Design review of a minibinder against acyl carrier protein

This site on acyl carrier protein posed a problem of mixed chemistry: exposed leucine and valine side chains lay among aspartates and glutamates. A binder had to cover a hydrophobic patch while accommodating carboxylates that are costly to remove from water.

Target sequence: MSAMLEQLKDILVNKLKVTPDQVVPEATHEDLELDSLAVVELSLVLEQELGIRISDDELLEAPTIGDMVALMDERSAKV

Starting binder sequence: DLPMYKRKLRKLKELHVEHEAEIKRMERDGVPESGGEAARADYRKTVADHEKAGELIASLEKRIAAQ

Predicted complex (target, then binder):
């Protein structure tokens, strides 16, 4: 499990109350019960805690948690 | 980024309004008092989501003002 995936998992569990066992790379938004509101909150937390700028639209368009991690990796590398 | 924050704020306000309309409809239909278990769970979730959206709106407005 990548370091970025672990960071995303910590945020999902601690801030968004997602069940830890459900946070796997192939999980979808529906699997984690993440709606538009949760995704907006996630976008704000990622910026505040990790300095990663990803919009809620981009997070919603990522099919899985693994795709979100890939996006996070891409955006953190642009710093 | 101000444009991104303003887009988020617009989306949150739209959700907040939609939640309010949905809550009023459920209350008009008697869901809180006489709805089934699933319908009452949906009502409680919608009320909680409405509250969270309001909190995020307030937080984001502060960020926009502070720049």
């Amino acid at each position: 499990m990548s370091a970025m995936l672990e960071q995303l998992k910590d945020i999902l569990v601690n801030k968004l109350k997602v069940t830890p066992d459900q946070v796997v790379p192939e999980a979808t938004h529906e699997d984690l019960e993440l709606d538009s509101l949760a995704v907006v909150e996630l976008s704000l937390v990622l910026e505040q805690e990790l300095g990663i700028r990803i919009s809620d639209d981009e997070l919603l368009e990522a099919p899985t948690i693994g795709d979100m991690v890939a996006l996070m990796d891409e955006r953190s590398a642009k710093v | 980024d101000l444009p991104m924050y303003k887009r988020k704020l617009r989306k949150l306000k739209e959700l907040h309004v939609e939640h309010e309309a949905e809550i009023k409809r459920m209350e008009r239909d008697g869901v809180p008092e006489s709805g089934g278990e699933a319908a009452r769970a949906d009502y409680r979730k919608t009320v909680a989501d409405h509250e969270k959206a309001g909190e995020l709106i307030a937080s984001l407005e502060k960020r926009i003002a502070a720049q």

The 67-residue binder faced the site with two helices and its N-terminal loop. All structures and outcomes here were predicted computationally rather than measured, and real binding may differ. Each variant was built on and compared with the current lead, initially the starting design.

1. The edits p.Lys11Arg and p.Lys52Tyr changed both helices. Lys11 in helix 1 had formed salt bridges with target Asp56 and Asp57, while Lys52 in helix 2 had lain against target Leu37 and paired with Glu41. The variant was predicted to bind far worse. No reliable pose emerged, so loss of the Glu41 pairing was only a possible cause.

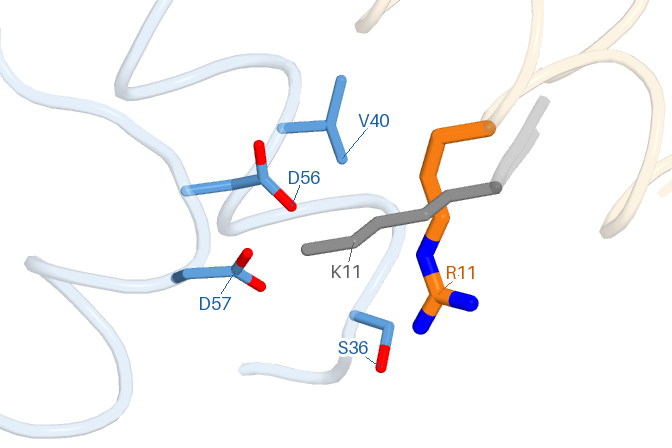
The p.Lys11Arg edit, old side chain gray and new orange, with target Ser36, Val40, Asp56 and Asp57 in blue. Dashes in these pictures mark polar contacts in a single prediction; the text follows the consensus of the predictions, so the two can differ.

2. In p.Asp1Ile with p.Lys52Asn, the N-terminal partner of target Arg53 and the lysine partner of target Glu41 were replaced. These edits were expected to impair binding. The binder could not be placed with confidence; asparagine may have been too short to stand in for lysine.

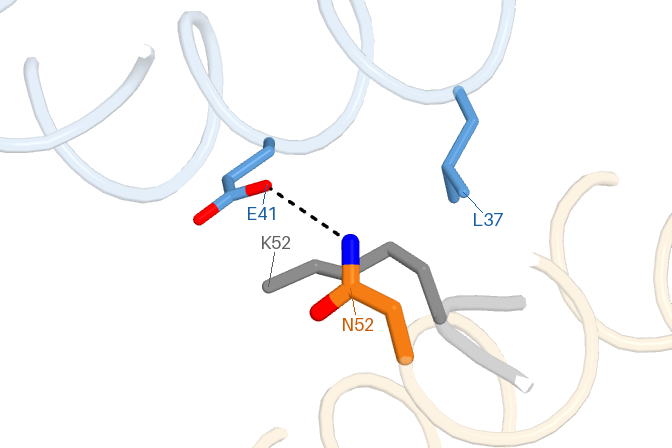
The p.Lys52Asn edit with target Leu37 and Glu41.

3. On helix 2, p.Lys45His replaced a lysine paired with target Asp35, and p.Ala53Val enlarged a residue that grazed target Leu37. The predicted outcome was a loss of affinity. The new contacts were uncertain, leaving weaker charge pairing and crowding both plausible.

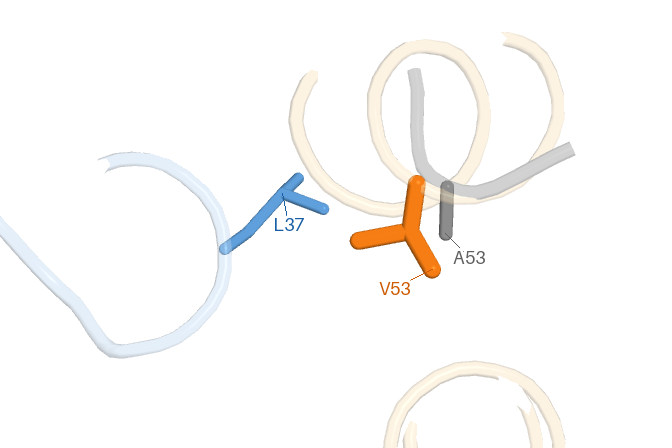
The p.Ala53Val edit beside target Leu37, overlaid on the current lead's pose.

4. The edits p.Asp1Gly and p.Asp49Gly removed two carboxylates. Asp1 had paired with target Arg53, and Asp49 in helix 2 had rested on target Leu37 near the like-charged Asp35. The modelled complex was about as tight as before. The Gly1 backbone hydrogen-bonded to target Glu47 and binder Leu15 met target Ser36, but salt bridges to target Arg53, Asp56 and Asp35 disappeared. Gains and losses may have cancelled, and the edits were not kept.

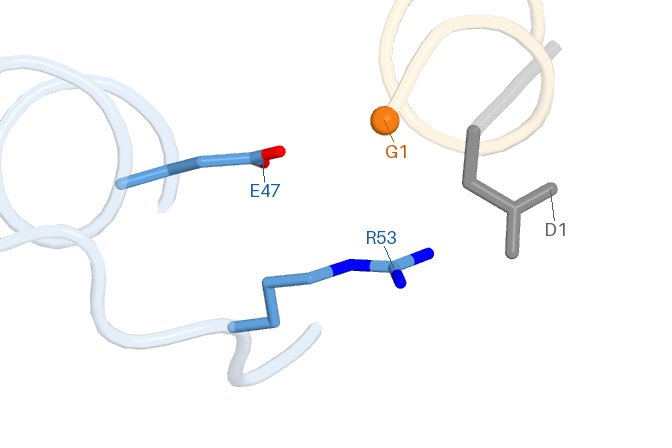
The p.Asp1Gly edit with target Glu47 and Arg53.

5. With p.Leu12Phe and p.Lys52Met, a helix 1 residue touching target Val40 grew and the partner of target Glu41 became nonpolar. This variant was expected to bind far worse. Its pose was unresolved, though methionine's inability to replace the polar link to Glu41 could have contributed.

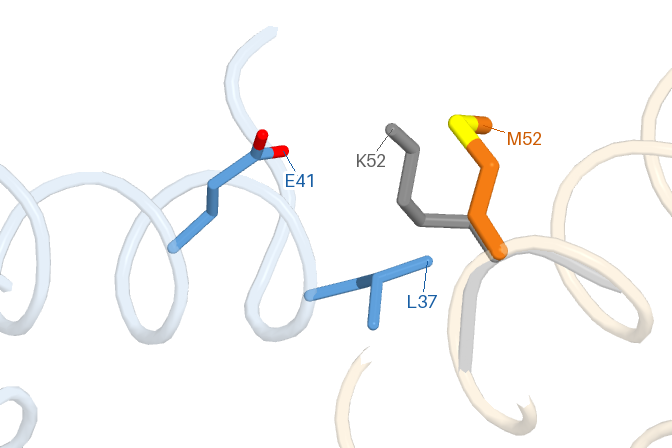
The p.Lys52Met edit with target Leu37 and Glu41, overlaid on the current lead's pose.

6. The edit p.Asp1Ser replaced the partner of target Arg53, while p.Ala48Glu altered a helix 2 position with no lasting target contact. The pair was predicted to make little difference to binding. Neither new residue engaged the target steadily, suggesting that the terminal salt bridge was dispensable. The current lead stayed.

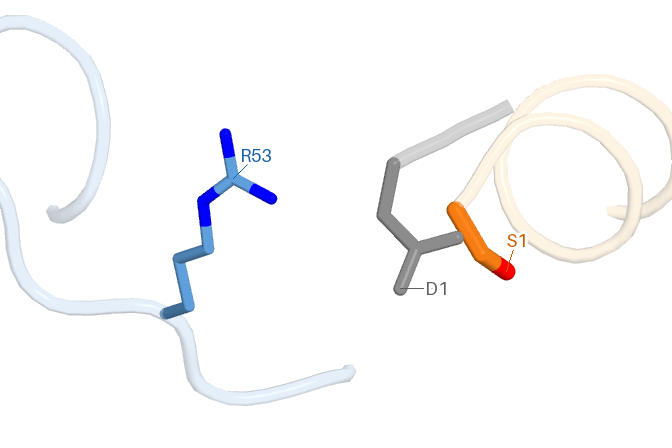
The p.Asp1Ser edit with target Arg53.

7. Helix 1 received two rings through p.Lys8Tyr and p.Leu12Phe. Both old residues had touched target Val40, and Lys8 had also contacted target Leu44 and hydrogen-bonded to Ser43. The prediction was a loss of affinity. No dependable geometry resulted; the rings may have fitted less well than flexible aliphatic chains.

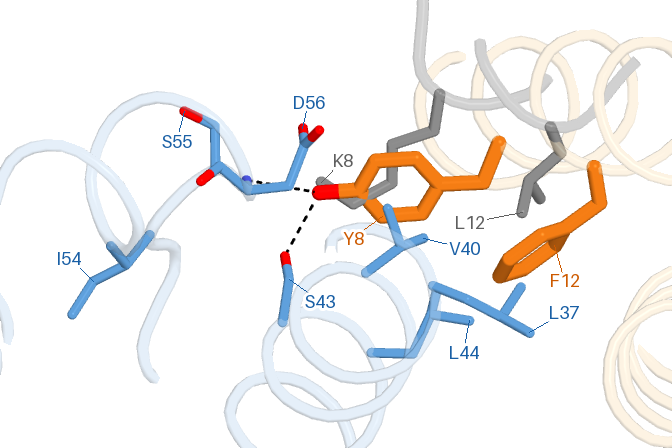
The p.Lys8Tyr and p.Leu12Phe edits with target residues including Val40, Ser43 and Leu44.

8. The edits p.Asp49His and p.Lys52Ser replaced two residues resting on target Leu37, the second also paired with Glu41. The computed complex was much weaker. Its arrangement was uncertain, but serine plausibly lacked the reach to cover Leu37 and engage Glu41.

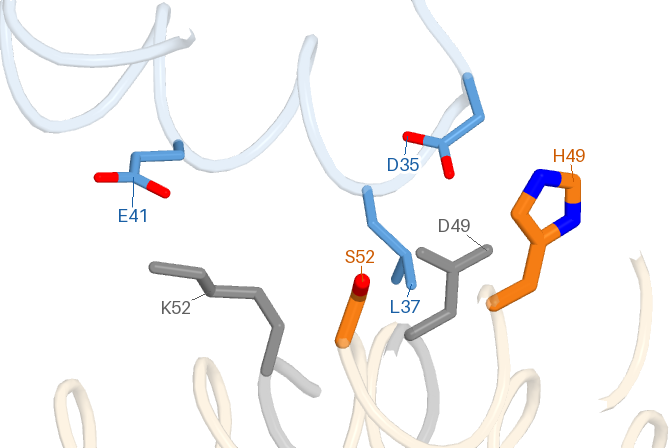
The p.Asp49His and p.Lys52Ser edits with target Asp35, Leu37 and Glu41.

9. Here p.Asp1Gln replaced the partner of target Arg53, and p.Leu56Pro replaced a helix 2 leucine lying against target Leu37 and Glu41. The variant was predicted to bind far worse. No pose could be trusted. Proline lacks a backbone amide hydrogen and may have distorted the helix.

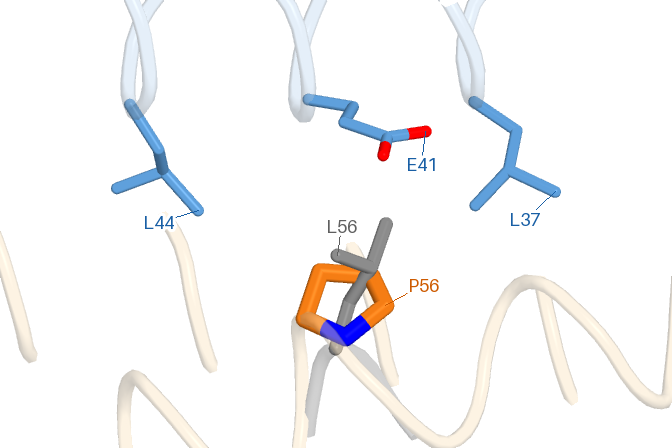
The p.Leu56Pro edit with target Leu37, Glu41 and Leu44, overlaid on the current lead's pose.

10. The edit p.Lys8Arg changed the residue contacting target Val40, Ser43 and Leu44, while p.Arg63Ala trimmed a helix 2 residue that touched target Leu44 and hydrogen-bonded to Gln48. Together they were predicted to improve binding greatly. Arg8 kept the lysine's contacts and added a hydrogen bond to the target Ser43 backbone and a salt bridge with Glu47. Binder Arg7 also paired with target Asp57. Since Ala63 made no steady contact, the broad guanidinium group of Arg8 was the likelier cause, though it was not tested alone. This variant became the current lead.

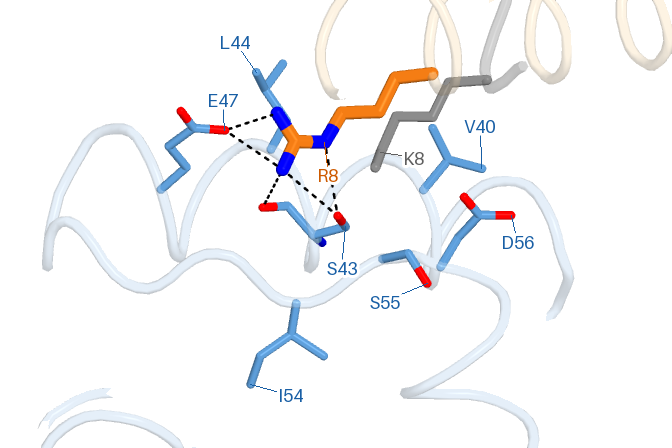
The p.Lys8Arg edit with target residues including Val40, Ser43, Leu44 and Glu47.

11. The edits p.Lys45Leu and p.Asp49Pro replaced the partner of target Asp35 and a residue resting on target Leu37. The predicted outcome was a large loss of affinity. Contacts could not be assigned, but a mid-helix proline may have compounded the loss of charge pairing.

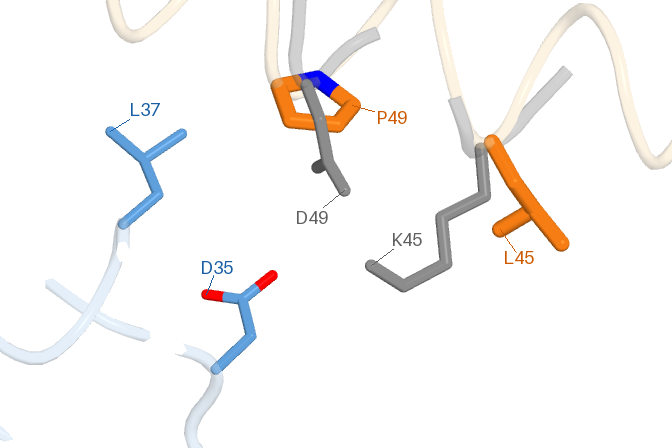
The p.Asp49Pro and p.Lys45Leu edits with target Asp35 and Leu37.

12. In p.Asp1Met with p.Arg8Glu, the terminal contact with target Glu47 and Arg53 changed, and the charge facing Glu47 from helix 1 was reversed. The modelled complex was much weaker. Met1 lay against Arg53. Glu8 hydrogen-bonded to target Ser43 and the Asp56 backbone, but sat near that aspartate's charge. Repulsion and lost salt bridges to target Glu47 and Asp57 were likely reasons.

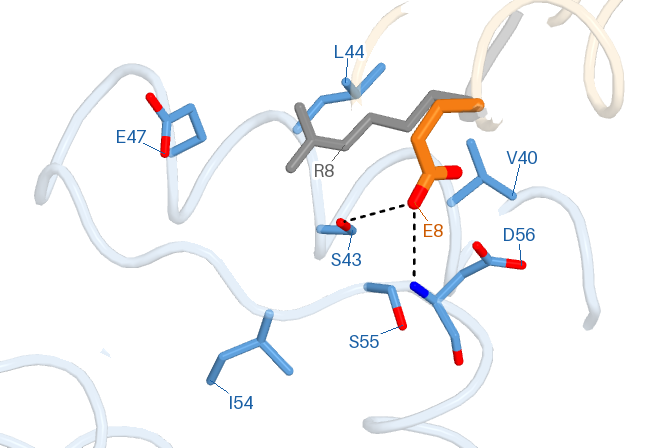
The p.Arg8Glu edit with target residues including Ser43, Glu47 and Asp56.

13. The edit p.Asp1Pro replaced the residue bonded to target Glu47 and Arg53, and p.Ala53Ile enlarged one that only brushed target Leu37. This variant was expected to bind far worse. Its placement was unreliable. As in variant 3, a branched residue at position 53 may have caused crowding.

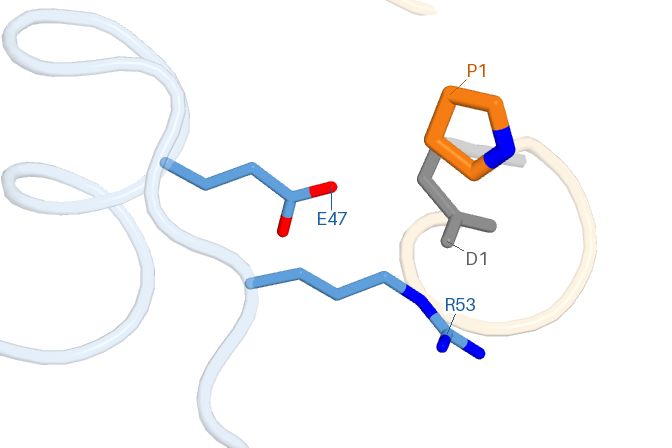
The p.Asp1Pro edit with target Glu47 and Arg53.

14. The edits p.Asp1Ala and p.Asp49Ser shortened the aspartates that contacted target Arg53 and Leu37, respectively. They were predicted to leave binding about the same. Both new residues only skimmed the target, and binder Lys45 lost its bridge to target Asp35. Relief of like-charge repulsion may have offset these losses. Neither edit was kept.

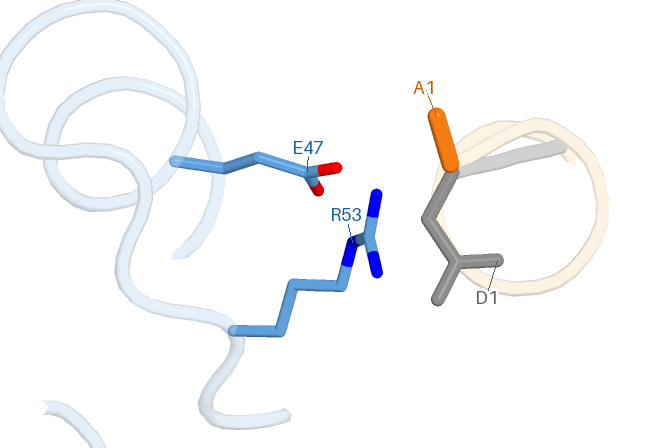
The p.Asp1Ala edit with target Glu47 and Arg53.

15. On helix 2, p.Glu51Ile changed a residue without steady target contact, and p.Lys52Arg changed the one spanning target Leu37 and Glu41. The prediction was essentially unchanged affinity. Ile51 stayed unengaged, while Arg52 preserved the Leu37 contact and Glu41 salt bridge, apparently doing the lysine's job. The current lead stayed.

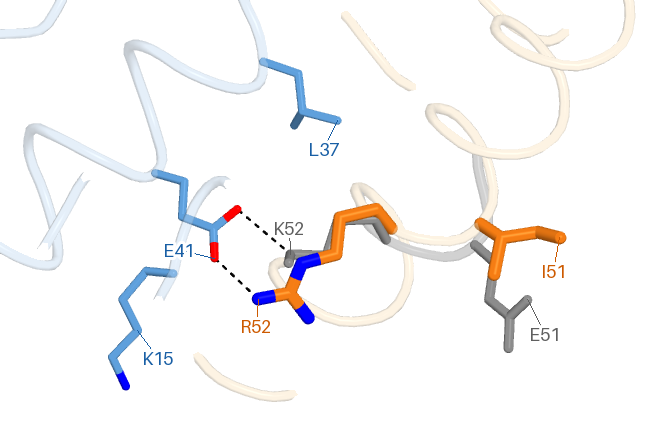
The p.Lys52Arg and p.Glu51Ile edits with target Lys15, Leu37 and Glu41.

16. The edit p.Arg8Trp replaced the arginine bonded to target Ser43 and Glu47, while p.Leu56Lys replaced a leucine against target Glu41. The computed complex was much weaker. No convincing pose was found, but tryptophan was unlikely to reproduce the arginine's polar network.

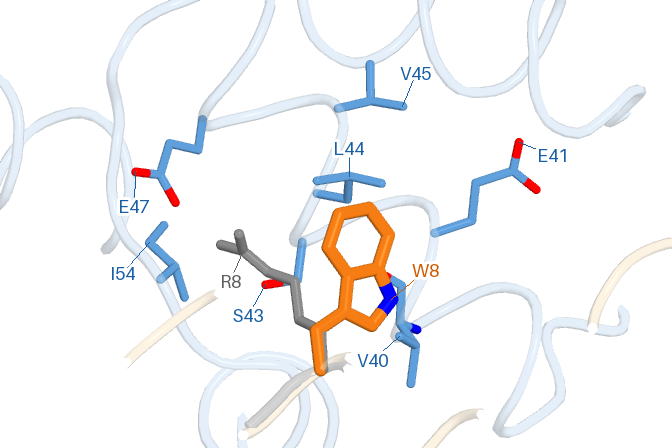
The p.Arg8Trp edit near target Val40, Ser43, Leu44 and Glu47, overlaid on the current lead's pose.

17. With p.Asp1Ser and p.Lys52His, the salt-bridge partners of target Arg53 and Glu41 were replaced. The variant was predicted to bind better. Ser1 still touched Arg53 and kept a backbone hydrogen bond to target Glu47, without placing a carboxylate beside it. His52 covered target Leu37 and hydrogen-bonded to Glu41. Reduced repulsion, the ring's fit or both may have helped. This variant became the current lead.

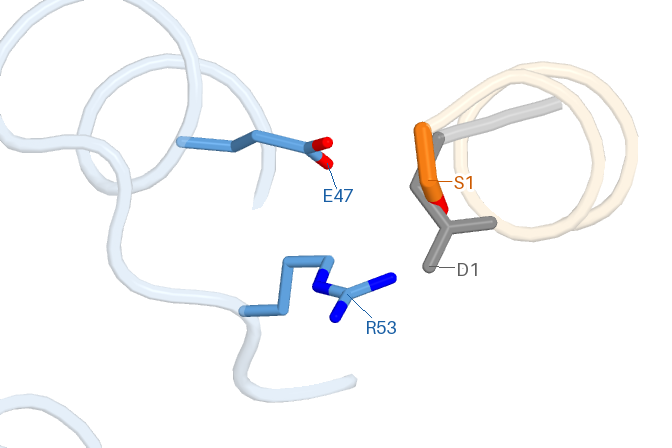
The p.Asp1Ser edit with target Glu47 and Arg53.

18. The edits p.Arg7Lys and p.Arg8Phe replaced helix 1 arginines, the first paired with target Asp56 and Asp57 and the second with Glu47. They were expected to impair binding. Lys7 switched to Glu47, and Phe8 lay against target Ser43, Leu44 and Glu47 without polar bonds. A new bridge from binder Lys11 to Asp56 apparently did not compensate.

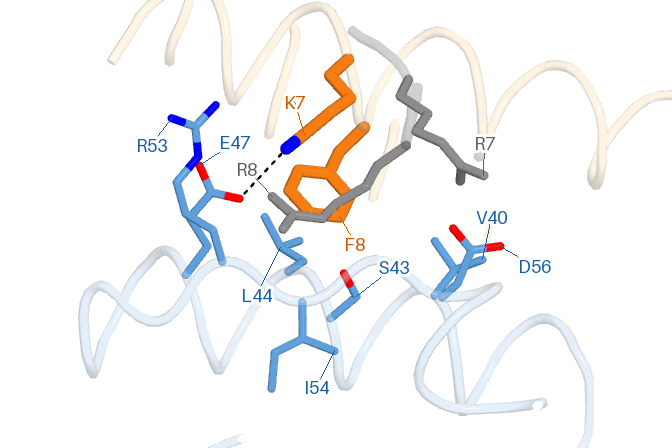
The p.Arg8Phe and p.Arg7Lys edits with target residues including Ser43, Leu44, Glu47 and Asp56.

19. The edit p.Arg8Asn shortened the residue spanning target Val40, Ser43, Leu44 and Glu47, and p.Asp42Ala changed a helix 2 residue with no lasting target contact. The modelled complex was weaker. Asn8 reached only Val40, and new contacts from binder Ser1, Met4 and Tyr5 seemingly could not replace the arginine's bonds.

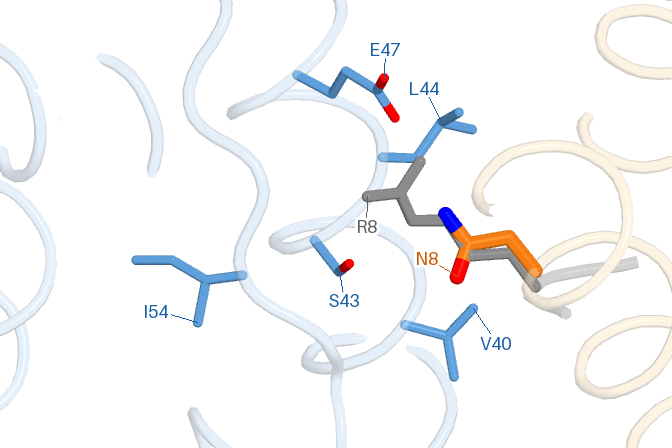
The p.Arg8Asn edit with target Val40, Ser43, Leu44, Glu47 and Ile54.

Variant 17 was the best overall and was predicted to bind far better than the start. It carried p.Asp1Ser, p.Lys8Arg, p.Lys52His and p.Arg63Ala.

Final binder sequence: SLPMYKRRLRKLKELHVEHEAEIKRMERDGVPESGGEAARADYRKTVADHEHAGELIASLEKAIAAQ

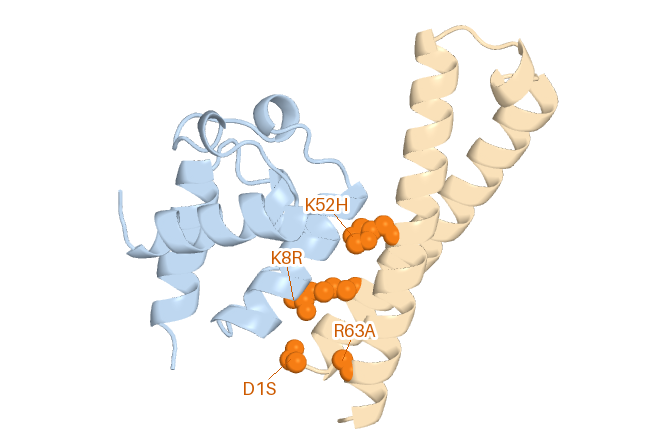
The final complex, target pale blue and binder pale orange, with side chains that differ from the start as orange spheres.

Because edits came in pairs, preferences at single positions remained inferences. On helix 1, the predictions favored arginine at position 8, long enough to cross target Val40 and Leu44 while bonding to Ser43 and Glu47. Around it, binder Arg7 paired with target Asp56 and Asp57, and binder Tyr5, Lys11, Leu12 and Leu15 covered the hydrophobic patch.

On helix 2, they favored a residue at position 52 that both covered target Leu37 and bonded to Glu41: histidine in the best design, with lysine or arginine also serviceable. Binder Leu56 and Leu60 extended the packing, and Lys45 paired with target Asp35. Small neutral residues were tolerated at positions 1 and 49. The predictions disfavored variants with aromatic, acidic or short residues at position 8; tyrosine, asparagine, methionine or serine at 52; phenylalanine at 12; branched residues at 53; or proline within helix 2.